Mutational analysis of a nanobody designed against a plasmid stabilization system protein

Target, a plasmid stabilization system protein from Cyclobacteriaceae: MIFKVKFLPASKGDIDEIFSWYEKQNKIAAKKFLIGLRSKLKYIQKHPLHCQVVYKGIRSILIDKFPYQIHFLVEEDTSLIIVFSITHTSRDPEVWKKRLK

Starting nanobody (VHH): ELQLVESGGGLVQAGGSLTVSCAASGFTFRSRALGWSRQAPGKERELVAGINPRGLAEYADTVKGRFTISRDNAKNTLYLQMNSLKPEDTAMYYCARSIFKLWPEYGDYDYWGQGTQVTVSG

Structure prediction before any mutation:
Amino acid sequence: MIFKVKFLPASKGDIDEIFSWYEKQNKIAAKKFLIGLRSKLKYIQKHPLHCQVVYKGIRSILIDKFPYQIHFLVEEDTSLIIVFSITHTSRDPEVWKKRLK
Amino acid sequence: ELQLVESGGGLVQAGGSLTVSCAASGFTFRSRALGWSRQAPGKERELVAGINPRGLAEYADTVKGRFTISRDNAKNTLYLQMNSLKPEDTAMYYCARSIFKLWPEYGDYDYWGQGTQVTVSG
Repeated sequence: MIFKVKFLPASKGDIDEIFSWYEKQNKIAAKKFLIGLRSKLKYIQKHPLHCQVVYKGIRSILIDKFPYQIHFLVEEDTSLIIVFSITHTSRDPEVWKKRLK
Repeated sequence: ELQLVESGGGLVQAGGSLTVSCAASGFTFRSRALGWSRQAPGKERELVAGINPRGLAEYADTVKGRFTISRDNAKNTLYLQMNSLKPEDTAMYYCARSIFKLWPEYGDYDYWGQGTQVTVSG
């Protein structure tokens, strides 16, 4: 079974901000970030429960070769993955925990 | 009211060229990533090409080298120039706005046009 991905509005903003930051420095790195992000989203869609729970049901996975994590919730009954954030691994967890409601 | 209106579709011979365009209104066109998707009968809709506000373009492998996406921010118009057309390019072509401001090729969209039919014979 393949789960569908939905993004919280704030998580769409995270992706735009990260992409914009890399694009200003190196367009190749910006493309690689998006490729890595898409690859991990596809992984989550196929194996949503494989990723470790890190806080109140929220799961986390690292984007390969980039210092960013995807935080997401799995709704098994509706086969949905809800992406809460894409944030730098060194960032205060409170940034994405505030999005939980 | 947000609108995306495609035009320029038609019948063309294999190996020929065609340009489709998309007139946009109701949003700040120059600040958004947009793209072209297509759907052949009985097939899933697929991304063809996308372009971000800064002109960075991405293409599906099946059209790379033959199709060119462009935008005219002064006219709020998106274009797809299609060269070396093949029968498998036959589809309804849709202009769409990405759910992301800067990532055109993710493949999820919040608005679509009605589509314009491109039919390639031979």

The site was largely helical, combining hydrophobic target residues (Phe7, Ile15, Phe19, Leu34, Leu37) with charged ones (Lys12, Asp16, Glu23, Lys31, Arg38). The binder met it through CDR2 (positions 52 to 58) and CDR3 (99 to 106). Numbering is sequential along each chain; residues cited below 50 are the target's, and the rest the binder's. All structures and outcomes were predicted by computation, and none came from an assay.

Trial 1 applied p.Trp103Phe to the starting design, whose Trp103 lay against target Ile15, Leu34, Leu37 and Arg38. Following this mutation, the predicted complex was less stable. No reliable binding mode emerged; the smaller ring may have filled the patch poorly in this background.

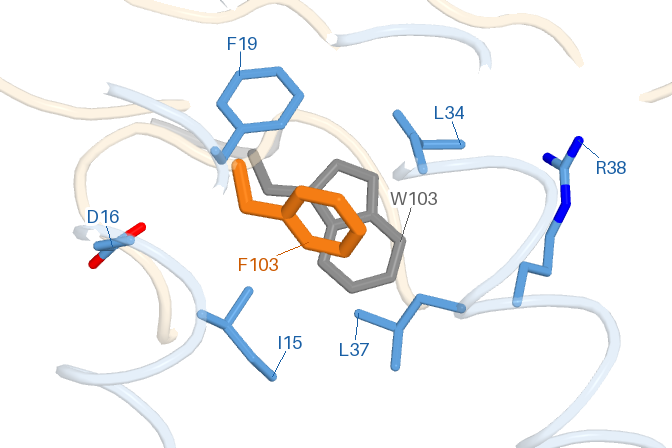
Mutation p.Trp103Phe, with the old side chain gray, the new one orange, and target Ile15, Leu34, Leu37 and Arg38 blue. These views use one predicted model apiece and draw its polar contacts as dashes; the discussion ignores those that don't recur across predictions.

Trial 2 tested p.Glu58Ala/p.Phe100Leu. Glu58 formed a salt bridge with target Lys31, and Phe100 contacted Phe7, Lys12 and Ile15. Were the pair adopted, the target was expected to be held far more weakly. The binder could not be placed with confidence, and either the lost charge or the lost ring could have been responsible.

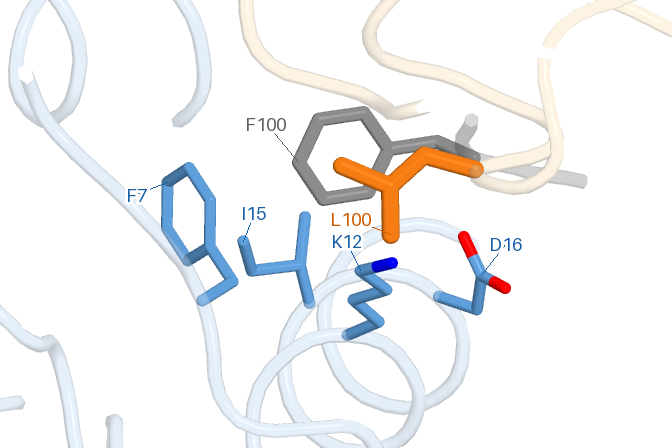
Mutation p.Phe100Leu beside target Phe7, Lys12 and Ile15.

Trial 3 introduced p.Arg54Val/p.Leu102Phe. Arg54 hydrogen-bonded to target Ser20 and paired with Glu23, while Leu102 touched Asp16, Phe19 and Ser20. With both mutations, the modelled binder appeared to bind more tightly, and it became the current lead. Val54 rested on Phe19 and Glu23, and Phe102 on Asp16 and Phe19, keeping a backbone hydrogen bond to Asp16. Trp103 also reached Leu41. Better nonpolar coverage of Phe19 plausibly outweighed the lost polar bonds, including one from Asn52 to Glu23.

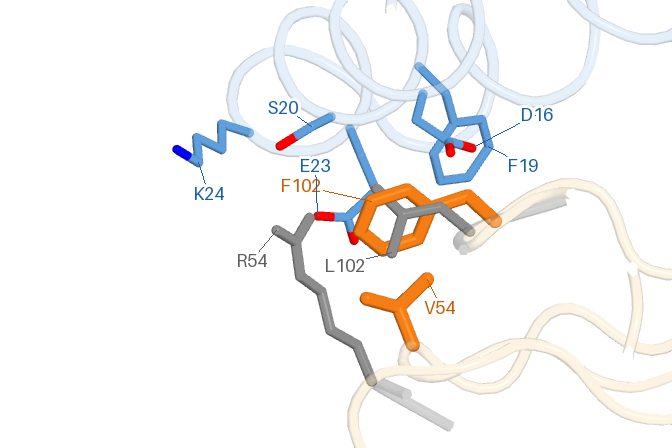
Mutations p.Arg54Val/p.Leu102Phe beside target Asp16, Phe19, Ser20 and Glu23.

Trial 4 made p.Leu56Gln/p.Lys101Arg. Leu56 touched target Phe19 and Lys31, and Lys101 bonded through its backbone to Asp16. Following these mutations, the computed complex was less stable than the current lead's. The binder shifted, Gln56 met Ile35, and Arg101 touched Phe19 and formed a salt bridge with Asp16. These gains apparently did not repay the lost contacts with Lys12 and Glu23.

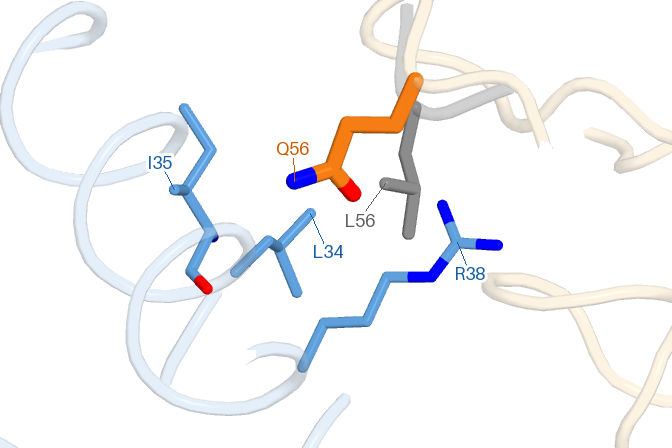
Mutation p.Leu56Gln near target Leu34, Ile35 and Arg38, with the old binder superposed on the new pose.

Trial 5 tested p.Leu56Gln alone, again replacing the leucine on target Phe19 and Lys31. Were it adopted, the target was predicted to be held far more weakly. The binder shifted similarly, leaving Gln56 against Ile35 and Arg38. Leucine probably supported this lead's orientation, and the milder loss in trial 4 suggested some compensation by Arg101.

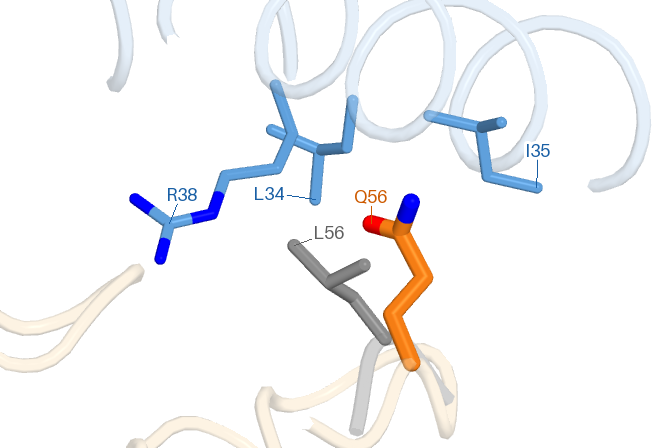
Mutation p.Leu56Gln beside target Leu34, Ile35 and Arg38, with the old binder overlaid on the new pose.

Trial 6, p.Lys101Pro, changed the residue whose backbone bonded to target Asp16. With proline, the modelled binder appeared to bind far less tightly. No dependable pose was found, possibly because proline lacks an amide hydrogen to donate and constrains the loop.

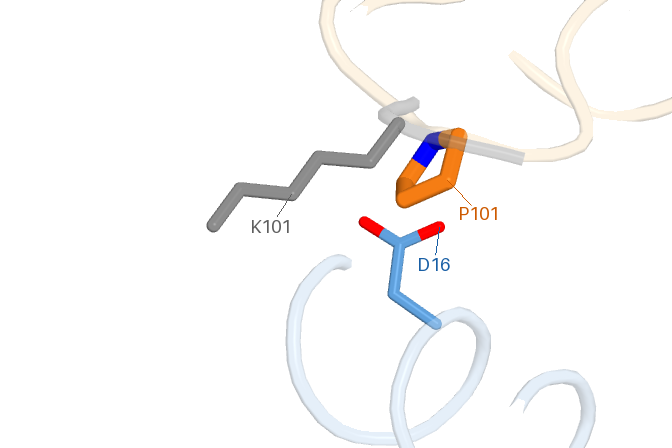
Mutation p.Lys101Pro near target Asp16, with the variant superposed on the earlier pose.

Trial 7 made p.Ile99Leu, where isoleucine leaned on target Lys12. Following this mutation, the predicted complex was far less stable. Leu99 only grazed Lys12, Tyr106 lost a backbone bond to Arg38, and Glu58 switched from Lys31 to Arg38. Since the two side chains are isomers, shape was the likely cause.

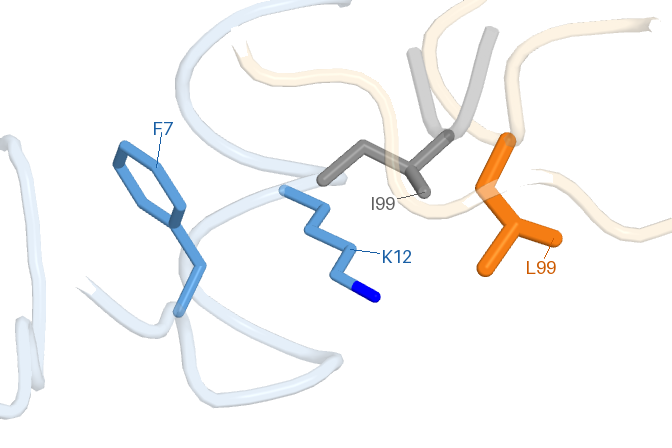
Mutation p.Ile99Leu beside target Phe7 and Lys12.

Trial 8 combined p.Leu56Asp/p.Phe102Leu. Both old residues touched target Phe19, with Leu56 also on Lys31 and Phe102 on Asp16. Were both adopted, a far weaker hold on the target was expected. The pose was uncertain; adding a charge and removing a ring may each have disrupted packing around Phe19.

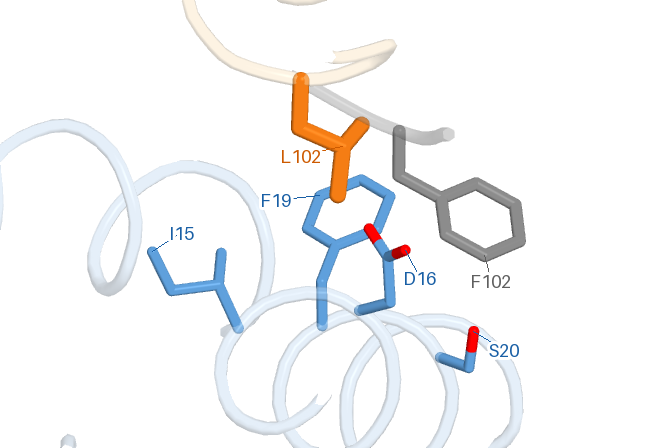
Mutation p.Phe102Leu near target Ile15, Asp16, Phe19 and Ser20.

Trial 9 isolated p.Phe102Leu, removing the ring from target Asp16 and Phe19. With this reversion, the binder was predicted to bind less tightly. Leu102 kept Phe19 but lost Asp16, including the backbone bond, and the binder moved. This implied that Phe102 had contributed to the gain in trial 3.

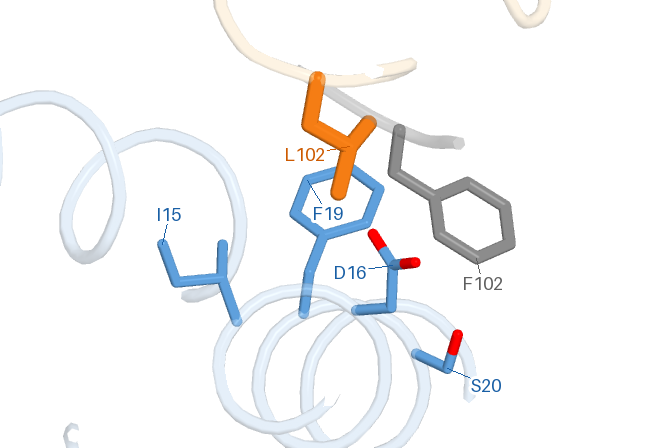
Mutation p.Phe102Leu beside target Ile15, Asp16, Phe19 and Ser20.

Trial 10 introduced p.Tyr106Asn. Tyr106 lay against target Phe7 and made a backbone hydrogen bond with Arg38. Following the mutation, the computed complex was far less stable. No trustworthy arrangement resulted, and asparagine was probably too short and polar to replace the aromatic contact.

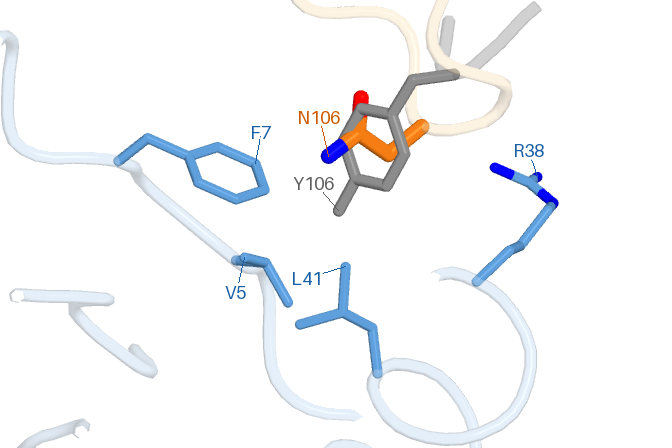
Mutation p.Tyr106Asn near target Val5, Phe7, Arg38 and Leu41, with the variant superposed on the earlier pose.

Trial 11, p.Phe100Tyr, added a hydroxyl to the ring touching target Phe7, Lys12 and Ile15. Were it adopted, the target was expected to be held more weakly. Tyr100 lost Ile15 and the pose shifted, suggesting that the hydroxyl fitted poorly in this largely nonpolar spot.

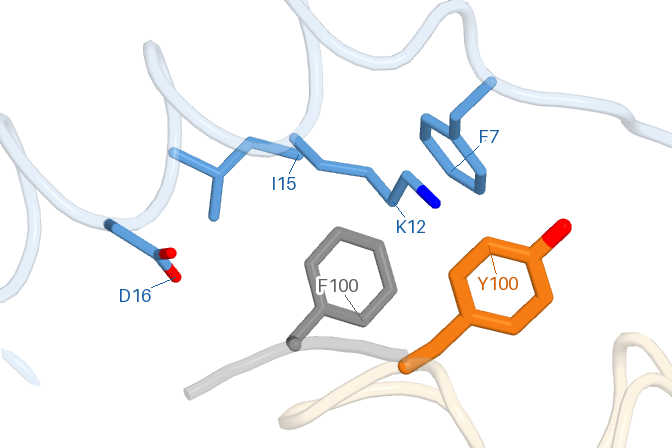
Mutation p.Phe100Tyr beside target Phe7, Lys12 and Ile15.

Trial 12 tested p.Pro53Arg/p.Trp103Phe. Pro53 had no consistent target contact, whereas Trp103 covered Ile15, Leu34, Leu37, Arg38 and Leu41. With this pair, the modelled binder appeared to bind more tightly, and it became the current lead. Arg53 only brushed Phe19 and Glu23, and Phe103 retained Leu34, Leu37 and Arg38. The binder repositioned, bringing Leu56 onto Leu34 and Ile35 and giving Ala57 a backbone bond to Arg38. Because p.Trp103Phe had been unfavorable in trial 1, the gain may have depended on this new seating, although neither mutation could be credited alone.

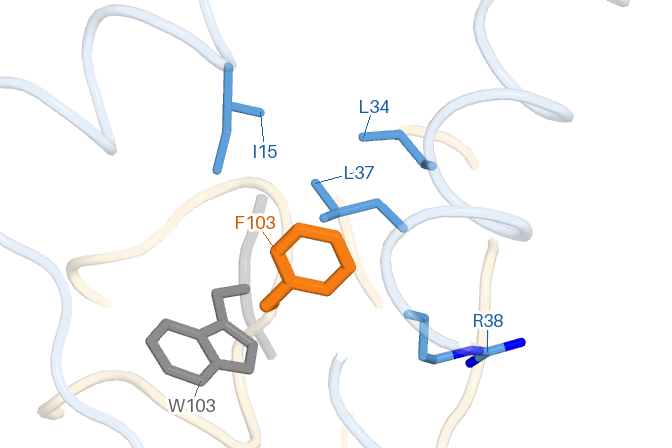
Mutation p.Trp103Phe near target Ile15, Leu34, Leu37 and Arg38, with the old binder superposed on the new pose.

Trial 13 made p.Phe102Arg, where the ring now contacted target Ile15, Asp16, Phe19 and Leu34. Following this mutation, the predicted complex was far less stable. No convincing pose remained; burying a charge among hydrophobic residues probably cost more than Asp16 could offset.

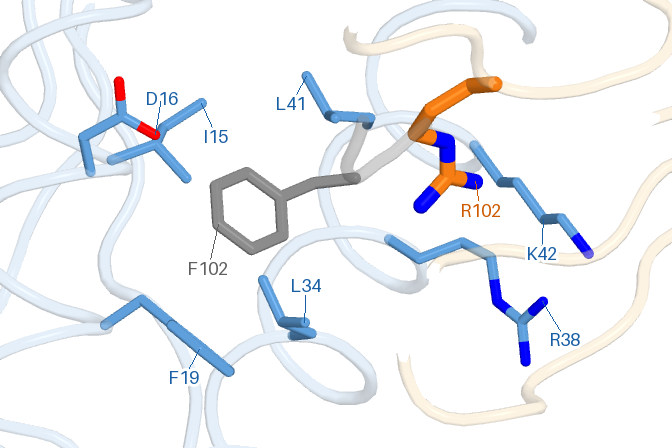
Mutation p.Phe102Arg near target Ile15, Asp16, Phe19 and Leu34, with the variant overlaid on the earlier pose.

Trial 14, p.Leu56Tyr, replaced a leucine lying on target Lys31, Leu34 and Ile35. Were it adopted, the target was predicted to be held far more weakly. Tyr56 lay against Arg38 instead, and the Ala57 backbone bond was lost, although Phe102 and Glu105 gained bonds to Arg38. The ring was perhaps too bulky for the leucine's place.

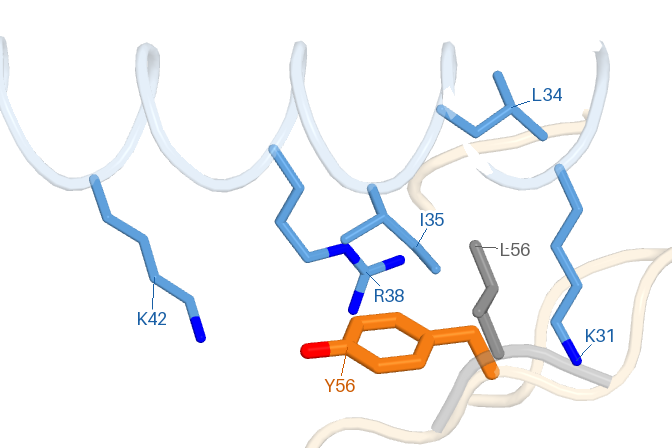
Mutation p.Leu56Tyr beside target Lys31, Leu34, Ile35 and Arg38.

Trial 15 combined p.Phe103Lys/p.Tyr106Asn. Phe103 touched target Leu34, Leu37 and Arg38, while Tyr106 covered Val5, Phe7 and Leu41 and hydrogen-bonded to Gln45. With these mutations, the modelled binder appeared to bind far less tightly. Its placement was unreliable, presumably because two rings on hydrophobic surface had given way to polar groups.

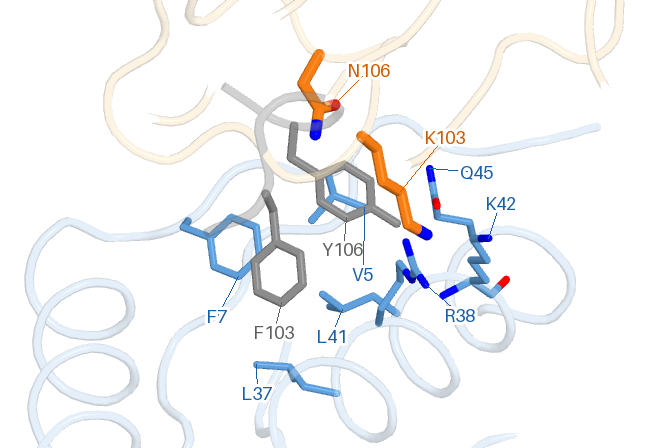
Mutations p.Phe103Lys/p.Tyr106Asn near target Phe7, Leu37, Arg38, Leu41 and Gln45, with the variant superposed on the earlier pose.

Trial 16 introduced p.Phe102Ile at the contact with target Ile15, Asp16, Phe19 and Leu34. Following this mutation, the computed complex was far less stable. Ile102 kept the hydrophobic partners but lost Asp16, as leucine had, suggesting that the ring's reach and flat shape mattered beyond hydrophobicity.

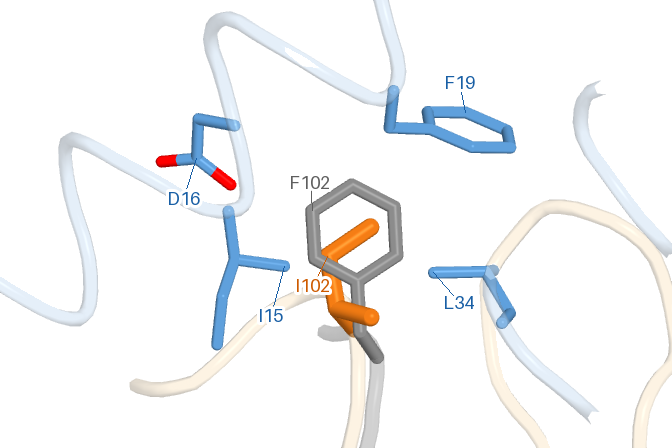
Mutation p.Phe102Ile beside target Ile15, Asp16, Phe19 and Leu34.

Trial 17 made p.Leu56Gln, where leucine touched target Lys31, Leu34 and Ile35. Were it adopted, the target was expected to be held more tightly, and the variant became the current lead. Gln56 stayed against Leu34 and hydrogen-bonded to the backbone of Lys31. Val54 reached Lys31, and Phe102 replaced Ala57 in making a backbone bond to Arg38. Unlike in trial 5, the repositioned binder apparently offered the glutamine amide a partner.

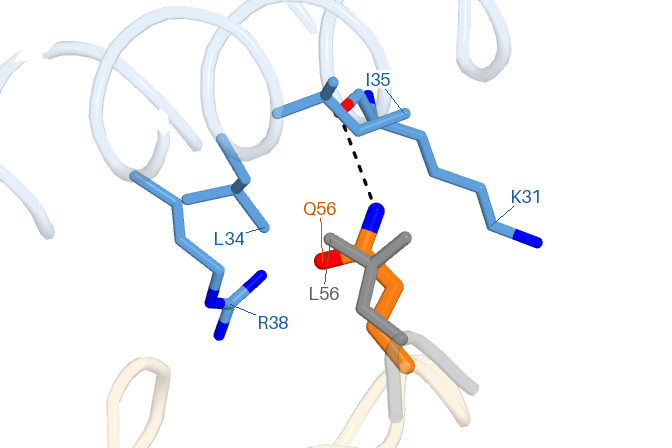
Mutation p.Leu56Gln beside target Lys31, Leu34, Ile35 and Arg38.

Trial 18 tested p.Val54Tyr/p.Gln56Arg. Val54 touched target Phe19 and Lys31, and Gln56 engaged Leu34 and the Lys31 backbone. With this pair, the binder was predicted to bind far less tightly. Tyr54 kept only Phe19, and Arg56 sat close to the likewise positive Arg38, which lost its bond to Phe102. Repulsion was a plausible cause, though the mutations were not separated.

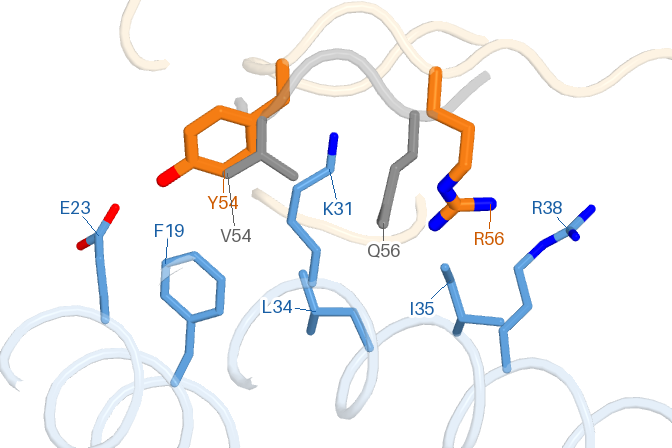
Mutations p.Val54Tyr/p.Gln56Arg beside target Phe19, Lys31, Leu34 and Arg38.

The best design was that of trial 17, which carried p.Pro53Arg/p.Arg54Val/p.Leu56Gln/p.Leu102Phe/p.Trp103Phe. Its interface was modelled with confidence, and its predicted binding was far stronger than the starting design's.

Final nanobody: ELQLVESGGGLVQAGGSLTVSCAASGFTFRSRALGWSRQAPGKERELVAGINRVGQAEYADTVKGRFTISRDNAKNTLYLQMNSLKPEDTAMYYCARSIFKFFPEYGDYDYWGQGTQVTVSG

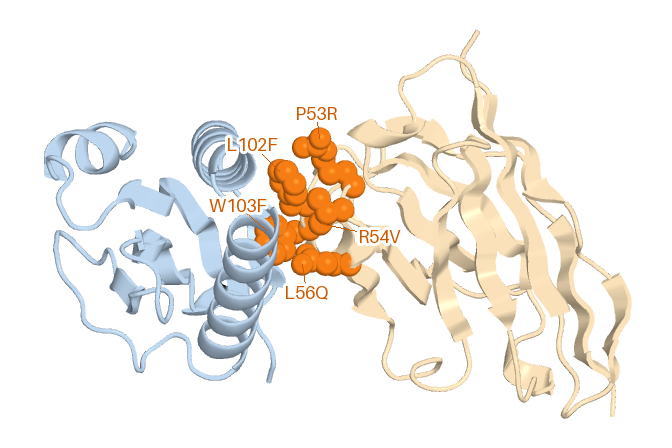
The whole final complex, with the target pale blue, the binder pale orange, and side chains differing from the start as orange spheres.

Overall, the predictions favored an aromatic CDR3 spread over the target's hydrophobic surface: Phe100 on Phe7, Lys12 and Ile15; Phe102 on Ile15, Asp16, Phe19 and Leu34; Phe103 around Leu34, Leu37 and Leu41; and Tyr106 on Val5, Phe7 and Leu41, with a hydrogen bond to Gln45. They also favored keeping Ile99. Around this core, the best design placed a small nonpolar Val54 on Phe19 and Lys31, and acidic Glu58 and Glu105 against Arg38, with Glu58 also reaching Lys42. Two preferences depended on context: glutamine surpassed leucine at 56 only where it could bond to the Lys31 backbone, and phenylalanine at 103 succeeded only alongside other mutations. The predictions disfavored nonaromatic replacements for the CDR3 rings, a hydroxyl at 100, proline at 101, and variants with a bulky or charged residue at 56.